Sequence edits in an antibody Fv modelled against lipoate--protein ligase

The target was lipoate--protein ligase from a Desulfurococcaceae archaeon, with the sequence: MSEALIICDEKKRVGGKIVKVCVKLRDDLVERVMISGDFFVDPAEKFEELLQELSCMRIRKDEVVTVVAELLKKKELEFSGVTTEDILEVLNKILQ

The starting Fv, numbered sequentially along each chain, was: VH: EVQLVQSGAEVKKPGSSVKVSCKASGGTLDNPDINWVRQAPGQGLEWMGGINRLFEMVNYAQKFQGRVTITADESTSTAYMELSSLRSEDTAVYFCARADWKNPNSLHIWGQGTMVTVSS VL: QSVLTQPPSASGTPGLRVTISCSGSSSNTGSGLINWYQHLPGTAPKLLIHSNKKRPSGVPDRFSGSKSGTSASLAISGLQSEDEADYYCAAYGVVSDITVFGGGTKLTVL

Predicted starting complex, target first:
């Protein structure tokens, strides 16, 4: 098997919180996405469910931003300090 | 089933360092959620830090920031916790603990503990 | 700052119910998941409850957990003498990926 690569990046909004995203990538397949930071999210249970779904993936890197965007919408999460667009922006930057 | 086996007890002098190992068997460290928790005599449980989800995501409790280093070696399925600049109050039992990869928010598999005594 | 407060001790009568509280803040309990651990001296801690109210396999259903706002609670019904132990709540920050333990509660069964 080829070796996996782990790539991380982050964003801080002016006057806001920090969001950090890490991706585990093997060839052109994303195996895991981790989202962390110092922002607030509600409900916490649904955010953990999202992270569980992101922890075991086999999604092409050119498709993963769309997949994550759909999962974020489906979980009906409320963020404070960052936005879903911030998360997706960092993820897209990692995968370029 | 995954089991965690820790290195043996250690006696250390103040100012030195200790490195405790935690070897996983019956599973893999390909994606380890290994955390370190200690208990000093007469005290409660204290989370020191952990590697969760990805090796690049090592987090430390603020109290230990700068003194603790947590690492892992996938080839040997072993995690390590190194605590430097030891003081007498660092005398404690040190546990490694792991979540199920499906439930990384909880610690349900624990090592047997490693007693570290810091004395002159 | 990130402090989880538990009563230092609690007591209960065999066969009855006891509740152990865990109080935090919006930053640890509000945006986190609460786990509960049983700790018998000389052993490793044992996970009783994770994700606020879920029981791992092998934990009797007389142990239950709940969370409301910044407060969490562990309830033990049908109390038995072997339940005499230290009990810790812990908050796992789903965003921060850090864990904070409460101070622990020593439960005595009378």
């Amino acid at each position: 098997m080829s070796e996996a690569l782990i790539i991380c990046d982050e964003k801080k909004r002016v006057g806001g919180k920090i969001v950090k995203v890490c991706v585990k990538l093997r060839d052109d397949l994303v195996e895991r996405v981790m989202i962390s930071g110092d922002f607030f999210v509600d409900p916490a249970e649904k955010f953990e469910e999202l992270l569980q779904e992101l922890s075991c993936m086999r999604i092409r890197k050119d498709e993963v931003v769309t997949v994550v965007a759909e999962l974020l919408k489906k979980k009906e999460l409320e963020f404070s300090g960052v936005t879903t667009e911030d998360i997706l922006e960092v993820l897209n930057k990692i995968l370029q | 089933e995954v089991q965690l086996v820790q290195s043996g007890a250690e006696v250390k002098k103040p100012g030195s360092s200790v490195k405790v190992s935690c070897k996983a068997s019956g599973g893999t460290l390909d994606n380890p959620d290994i955390n370190w928790v200690r208990q000093a005599p007469g005290q409660g449980l204290e989370w020191m830090g952990g590697i969760n989800r990805l090796f690049e995501m090592v987090n430390y409790a603020q109290k230990f920031q700068g003194r603790v280093t947590i690492t892992a070696d996938e080839s040997t399925s072993t995690a390590y916790m190194e605590l430097s600049s030891l003081r007498s109050e660092d005398t404690a039992v040190y546990f490694c603990a792991r979540a199920d990869w499906k439930n990384p928010n909880s610690l349900h598999i624990w090592g047997q503990g490693t007693m570290v005594t810091v004395s002159s | 700052q990130s402090v989880l407060t538990q009563p230092p001790s609690a007591s209960g009568t065999p066969g009855l119910r006891v509740t152990i509280s865990c109080s935090g803040s919006s930053s640890n309990t509000g945006s986190g998941l609460i786990n509960w651990y049983q700790h018998l001296p000389g052993t490793a801690p044992k996970l009783l409850i994770h994700s606020n109210k879920k029981r791992p396999s092998g934990v009797p259903d007389r142990f239950s957990g709940s969370k409301s706002g910044t407060s969490a609670s562990l309830a033990i019904s049908g109390l038995q003498s072997e339940d005499e132990a230290d009990y810790y709540c812990a908050a796992y920050g789903v965003v921060s990926d850090i864990t904070v333990f409460g101070g622990g509660t020593k439960l005595t069964v009378l």

All structures, and the effect of every edit, were inferred from computational predictions rather than measured.

The first mutant combined heavy-chain L54I with light-chain L33Y. Heavy-chain L54 had rested against target K24 and R32, and light-chain L33 against target A44, E45 and E48. Predicted binding deteriorated sharply relative to the starting design, which remained the current lead. The mutant could not be placed reliably on the target. Either new side chain may have fitted poorly where leucine had been, but their effects could not be separated.

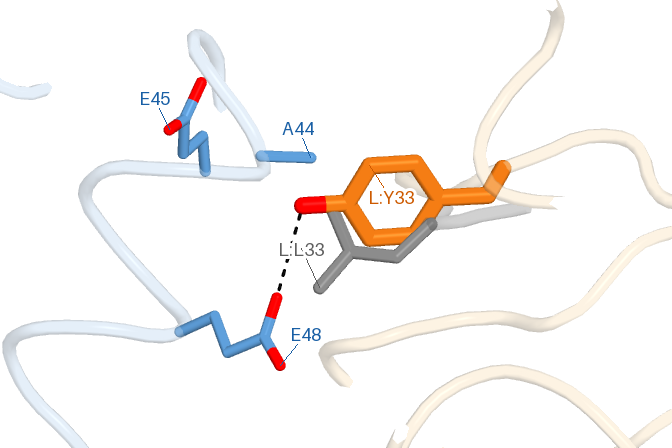
Light-chain L33Y beside target A44, E45 and E48, with the old side chain in gray, the new one in orange and target residues in blue. Dashes in these pictures mark polar contacts in a single prediction; the discussion ignores those that don't recur across predictions.

Heavy-chain N103F was paired with light-chain S31A. The asparagine had no consistent target contact, while the serine grazed target F40, V41 and A44. With both edits in the sequence, predicted affinity was lower. The phenylalanine found no partner, the alanine grazed only F40 and A44, and the backbone hydrogen bond from heavy-chain K102 to target Q52 disappeared. Losing that bond or the serine hydroxyl may have contributed.

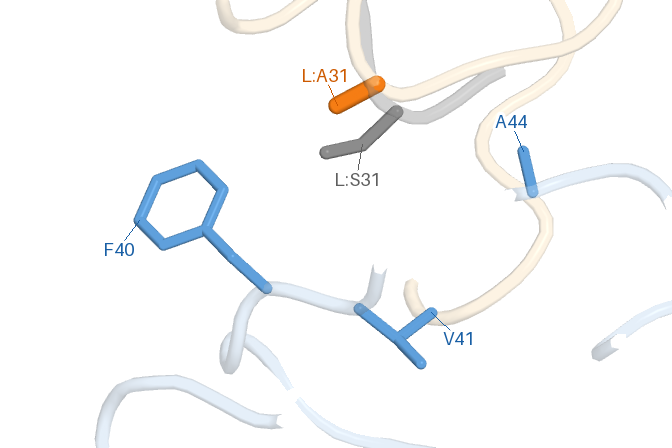
Light-chain S31A with target F40, V41 and A44.

The next mutant carried heavy-chain N31Q and R53D. N31 had lightly touched target R32, and R53 had no lasting contact. The edits left the Fv about as good a binder in the prediction and were not retained. Neither new residue engaged the target consistently, which probably explains why even a charge reversal was tolerated.

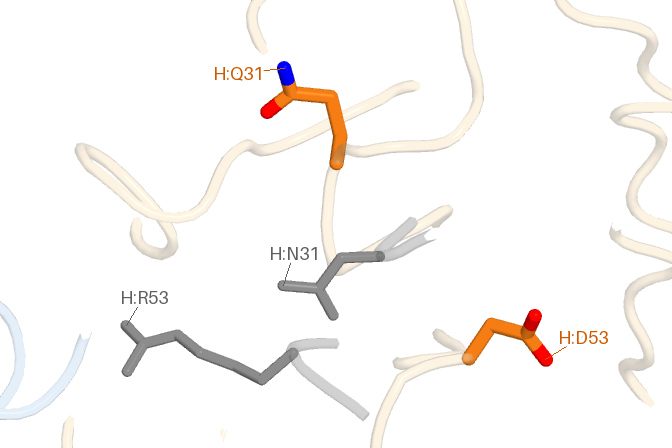
Heavy-chain R53D and N31Q, with the old binder laid onto the new pose and no target residue near enough to be drawn.

Heavy-chain K102R was tested with light-chain V95S. K102 had made a backbone hydrogen bond to target Q52. V95, in CDR-L3, had shared a backbone-to-backbone hydrogen bond with target G37 and nestled against G37, F39, V41 and F47. With these edits, the complex was expected to be far less stable, and no dependable pose emerged. A small polar serine would plausibly suit that largely hydrophobic patch poorly, although the arginine could also have been responsible.

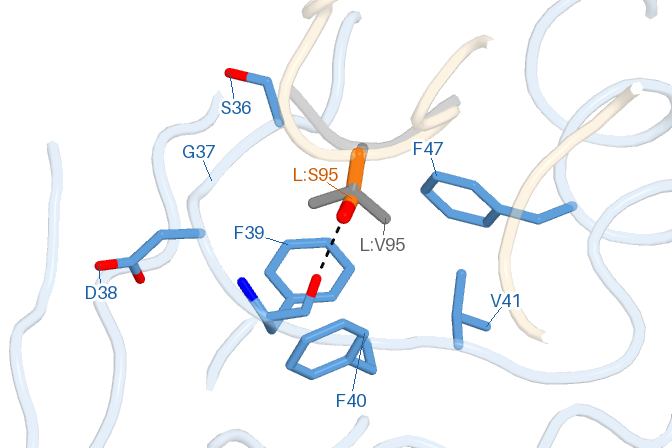
Light-chain V95S with target residues S36 through V41 and F47.

Light-chain S31V alone replaced the CDR-L1 serine that skimmed target F40, V41 and A44. This mutant lost much of its predicted affinity. Its placement was too uncertain for contacts to explain the loss. Valine lacks a hydroxyl and branches next to the backbone, and either feature may have been unfavorable in this loop.

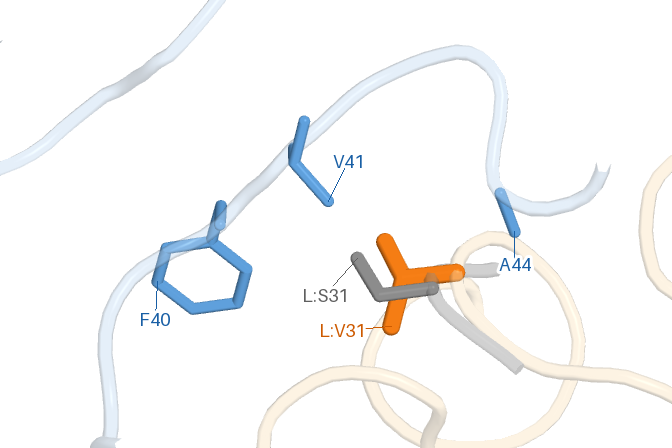
Light-chain S31V with target F40, V41 and A44.

Light-chain L33Q changed the leucine lying against target A44, E45 and E48. When this edit was modelled, the complex was strongly destabilized, and the Fv had no well-defined position. The leucine probably covered the alanine and the aliphatic stems of the two glutamates, a role that a polar amide would fill poorly despite the charged character of this helical surface.

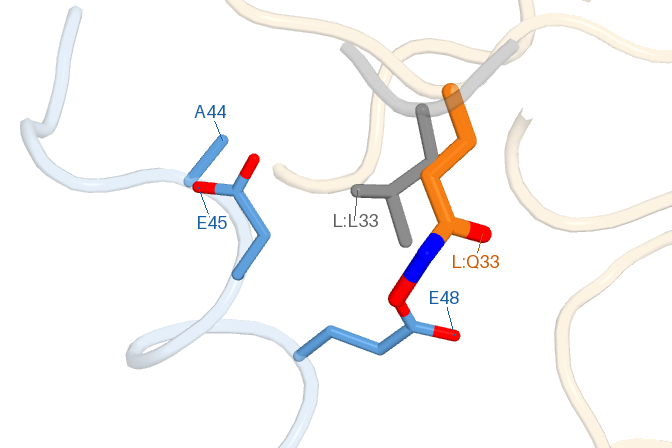
Light-chain L33Q with target A44, E45 and E48.

Heavy-chain D30T altered a CDR-H1 residue that had no persistent contact with the target. Predicted binding deteriorated greatly against the current lead, and no reliable pose was obtained. The contacts did not account for this. The aspartate might have supported the loop's shape or supplied useful negative charge near target K24 and R32.

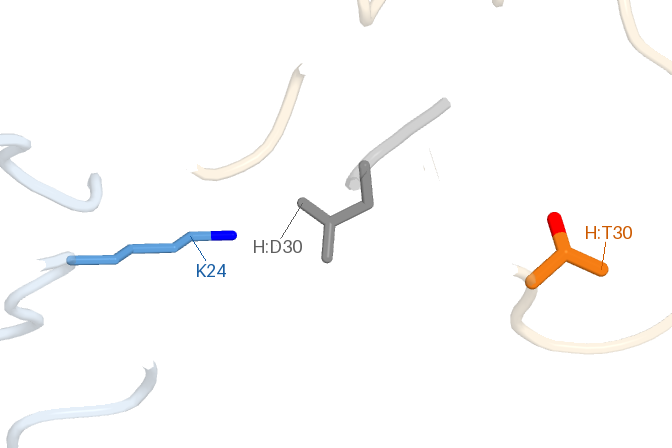
Heavy-chain D30T near target K24, with the mutant laid onto the earlier design's pose.

Light-chain D97N altered a CDR-L3 aspartate that also had no persistent target contact. Once this edit was in the sequence, predicted affinity was higher, and the mutant became the current lead. N97 brushed target S36, and heavy-chain L54 gained packing against target I6. Because asparagine keeps roughly the shape of aspartate without its charge, it may have been less costly to shield from water at the edge of the interface.

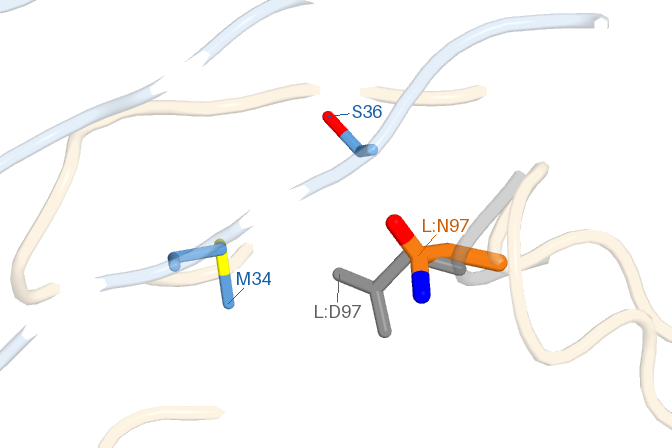
Light-chain D97N with target M34 and S36.

Heavy-chain K102S shortened a CDR-H3 lysine that, in the current lead, no longer contacted the target steadily. The edit left an Fv predicted to bind about equally well, and it was not kept. The serine likewise made no regular contact, although light-chain S31 gained a hydrogen bond to the backbone of target V41. The lysine side chain therefore appeared to contribute little.

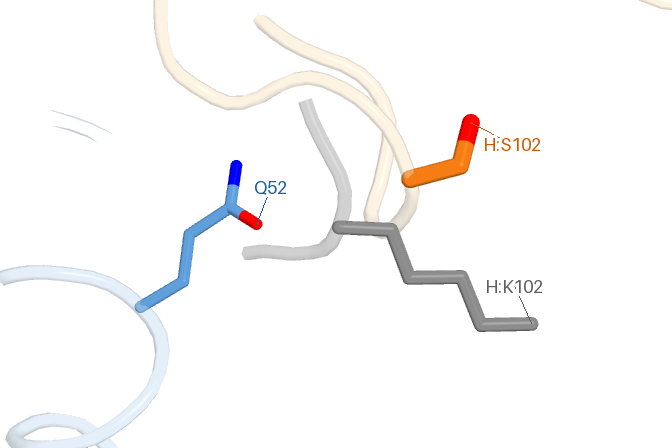
Heavy-chain K102S with target Q52.

Light-chain V95I and S96D were introduced together. V95 had contacted target G37, D38, F39, V41 and F47, with its backbone hydrogen bond to G37, while S96 just reached G37. With the pair in place, the complex was computed to be much less stable. I95 kept the hydrogen bond and all the packing except that with D38, D96 still grazed G37, and heavy-chain F55 lost contact with target V23. These modest shifts hardly explained so large a loss. Crowding by isoleucine and repulsion between the new aspartate and target D38 were both possible.

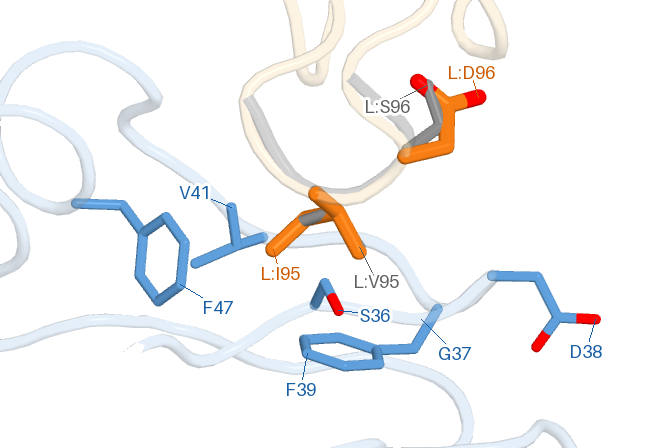
Light-chain V95I and S96D with target S36, G37, D38, F39, V41 and F47.

Heavy-chain D30I was combined with heavy-chain F55L. In the current lead, D30 lightly touched target R32, and F55, in CDR-H2, lay across the target strand residues I6, C22, V23, R32 and M34. The mutant lost a great deal of predicted affinity and could not be positioned with confidence. Leucine may have been too small to replace the aromatic ring. However, D30T alone had been similarly damaging, so the loss could not be assigned to F55L.

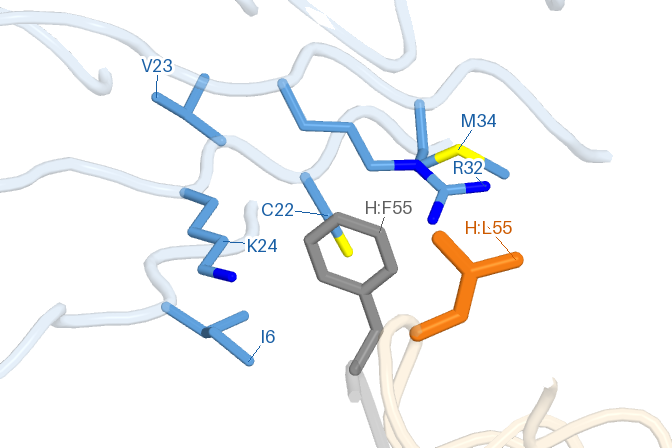
Heavy-chain F55L with target I6, C22, V23, K24, R32 and M34.

Heavy-chain P32S and L54A came next. P32 had grazed target R32, and L54 had leaned on target I6 and K24. When the edits were modelled, the complex was stabilized, and both joined light-chain D97N in the current lead. S32 had no consistent contact, while A54 settled against R32. Heavy-chain F55 extended its packing to target K24, and light-chain S31 hydrogen-bonded to the backbone of target V41. The smaller alanine may have made room for F55, or removing proline may have relaxed CDR-H1, but neither edit was tested alone.

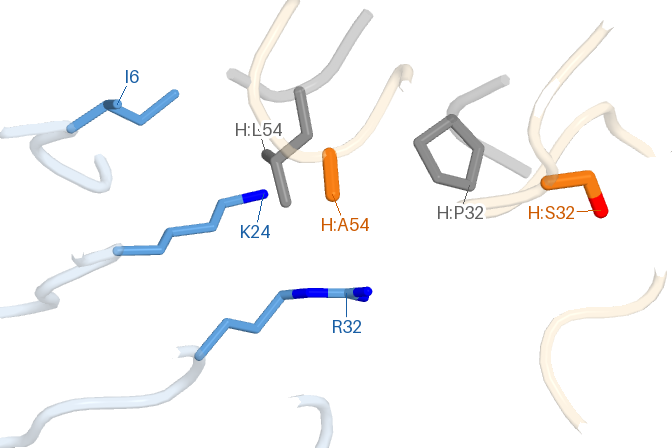
Heavy-chain L54A and P32S with target I6, K24 and R32.

Heavy-chain A54E then replaced the alanine resting on target R32. Predicted binding held roughly steady, and the current lead kept alanine. The glutamate lay against target K24 and R32 and formed salt bridges with both, but it also approached target E31, and heavy-chain F55 lost its packing with target V23. Like-charge repulsion, lost packing and the cost of desolvation may have offset the new ion pairs.

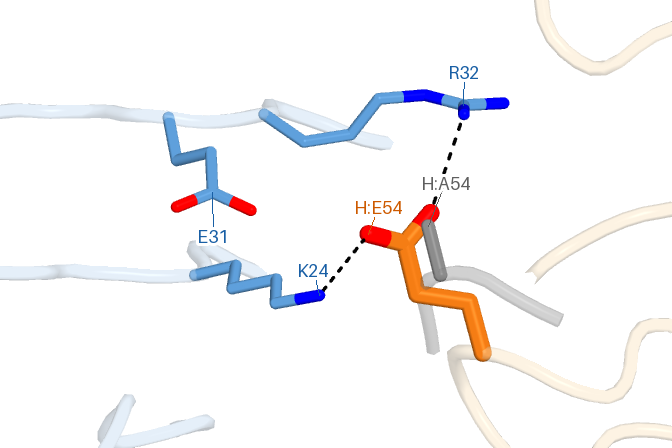
Heavy-chain A54E with target K24, E31 and R32.

Heavy-chain W101L exchanged a CDR-H3 tryptophan that only skimmed target S55. With leucine in the sequence, predicted affinity was essentially unchanged, and the edit was not carried forward. The leucine made a slight contact with target R32 instead, suggesting that the large ring was not essential in this background.

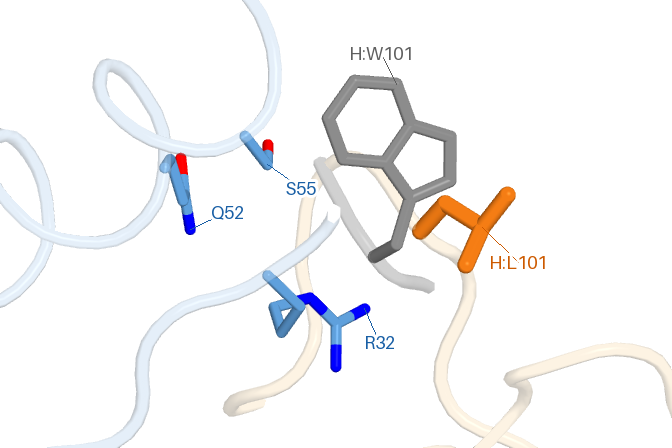
Heavy-chain W101L with target R32, Q52 and S55.

Heavy-chain N31D was paired with light-chain G32A. The asparagine had marginal contact with target R32, as did the glycine with target A44. The edits left the Fv a stronger predicted binder, and both entered the current lead. D31 formed salt bridges with target K24 and R32 despite lying near target E31, whereas A32 still only brushed A44. Charge complementarity was the more evident explanation, although alanine could also have helped by stiffening CDR-L1.

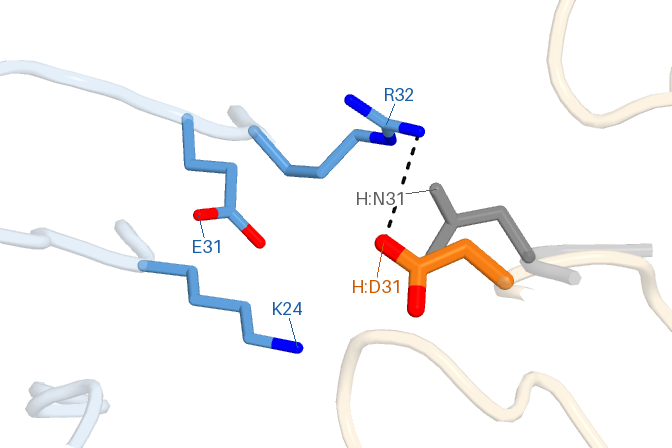
Heavy-chain N31D with target K24, E31 and R32.

Light-chain L33Y was tried with light-chain N97L. L33 had covered target A44, E45 and E48, and N97 had just touched target S36. With these edits, the complex was expected to be far less stable. Y33 kept E45 and E48 but lost A44, L97 pressed against S36, and light-chain V95 gained contact with target F47. Heavy-chain F55 and W101 lost their packing with target I6 and R32, respectively, and heavy-chain D31 no longer lay near target E31. The bulky tyrosine may have shifted the whole Fv. Both mutants containing it fared very poorly, though each carried a second edit.

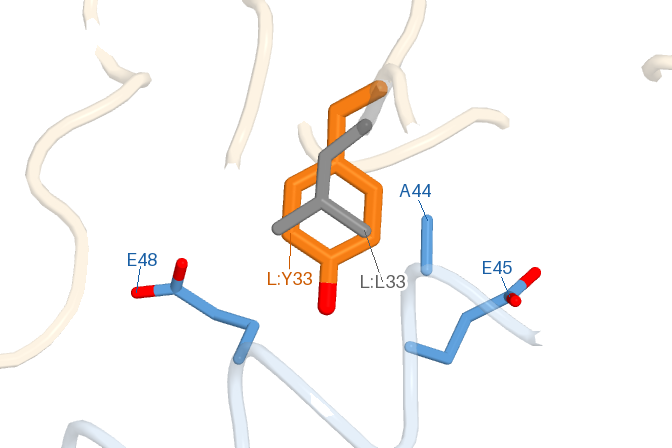
Light-chain L33Y with target A44, E45 and E48.

Heavy-chain N103G was combined with light-chain S31H. N103 had grazed target Q52, and S31 had hydrogen-bonded to the backbone of target V41. When the pair was modelled, the complex was destabilized, and the current lead was retained. G103 still grazed Q52, while H31 traded the V41 bond for one to target D42 and rested against F40 and D42. Light-chain S27, V94 and V95 gained packing with target F40, E48 and F47, respectively. However, heavy-chain D31 lost its salt bridge to target R32, and heavy-chain A54 its backbone hydrogen bond to target K24. The light-chain gains may thus have come at the expense of more valuable heavy-chain interactions.

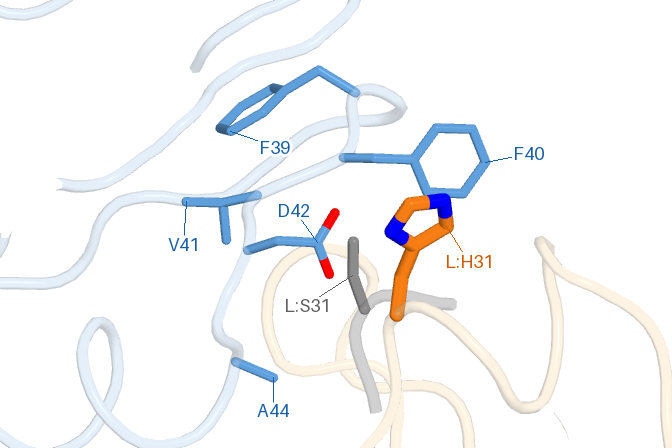
Light-chain S31H with target F39, F40, V41, D42 and A44.

The best design overall carried heavy-chain N31D, P32S and L54A with light-chain G32A and D97N. It was predicted to bind far better than the starting Fv, and its interface was modelled with confidence. Its sequence was: VH: EVQLVQSGAEVKKPGSSVKVSCKASGGTLDDSDINWVRQAPGQGLEWMGGINRAFEMVNYAQKFQGRVTITADESTSTAYMELSSLRSEDTAVYFCARADWKNPNSLHIWGQGTMVTVSS VL: QSVLTQPPSASGTPGLRVTISCSGSSSNTGSALINWYQHLPGTAPKLLIHSNKKRPSGVPDRFSGSKSGTSASLAISGLQSEDEADYYCAAYGVVSNITVFGGGTKLTVL

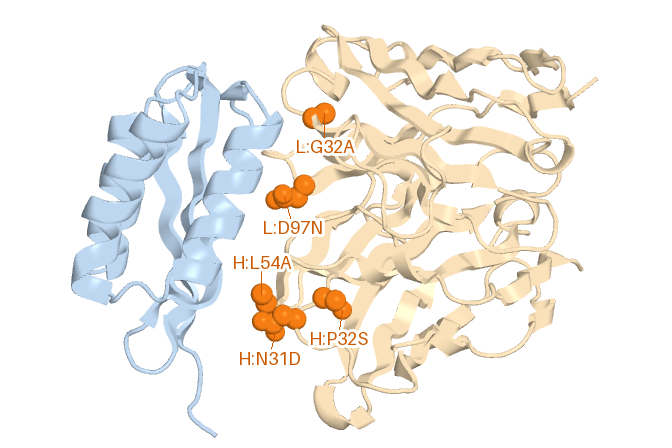
The whole final complex, with the target in pale blue, the binder in pale orange and side chains that differ from the start as orange spheres.

Taken together, the predictions favored close-fitting nonpolar contacts supported by a few well-placed polar groups. On the target strands, the best design set aromatic heavy-chain F55 over the surface around I6, V23 and M34, with heavy-chain M57 against K20 and M34 and acidic heavy-chain D31 paired with K24 and R32. Alanine sufficed at heavy-chain position 54, where added salt bridges brought no net gain. The favored light-chain residues were leucine at 33 against target A44, E45 and E48, valine at 95 along the target G37 segment with its backbone hydrogen bond, serine at 31 bonded to the target V41 backbone, and asparagine rather than aspartate at 97. Light-chain V94 and heavy-chain P104 added packing on the helical surface but, like M57, were never varied. Heavy-chain positions 101 and 102 tolerated smaller side chains.

The predictions most clearly disfavored glutamine at light-chain 33, valine at light-chain 31 and threonine in place of heavy-chain D30, even though that aspartate had little direct contact. Paired edits also argued, less conclusively, against tyrosine at light-chain 33, alanine or histidine at light-chain 31, serine or isoleucine at light-chain 95 and leucine at heavy-chain 55.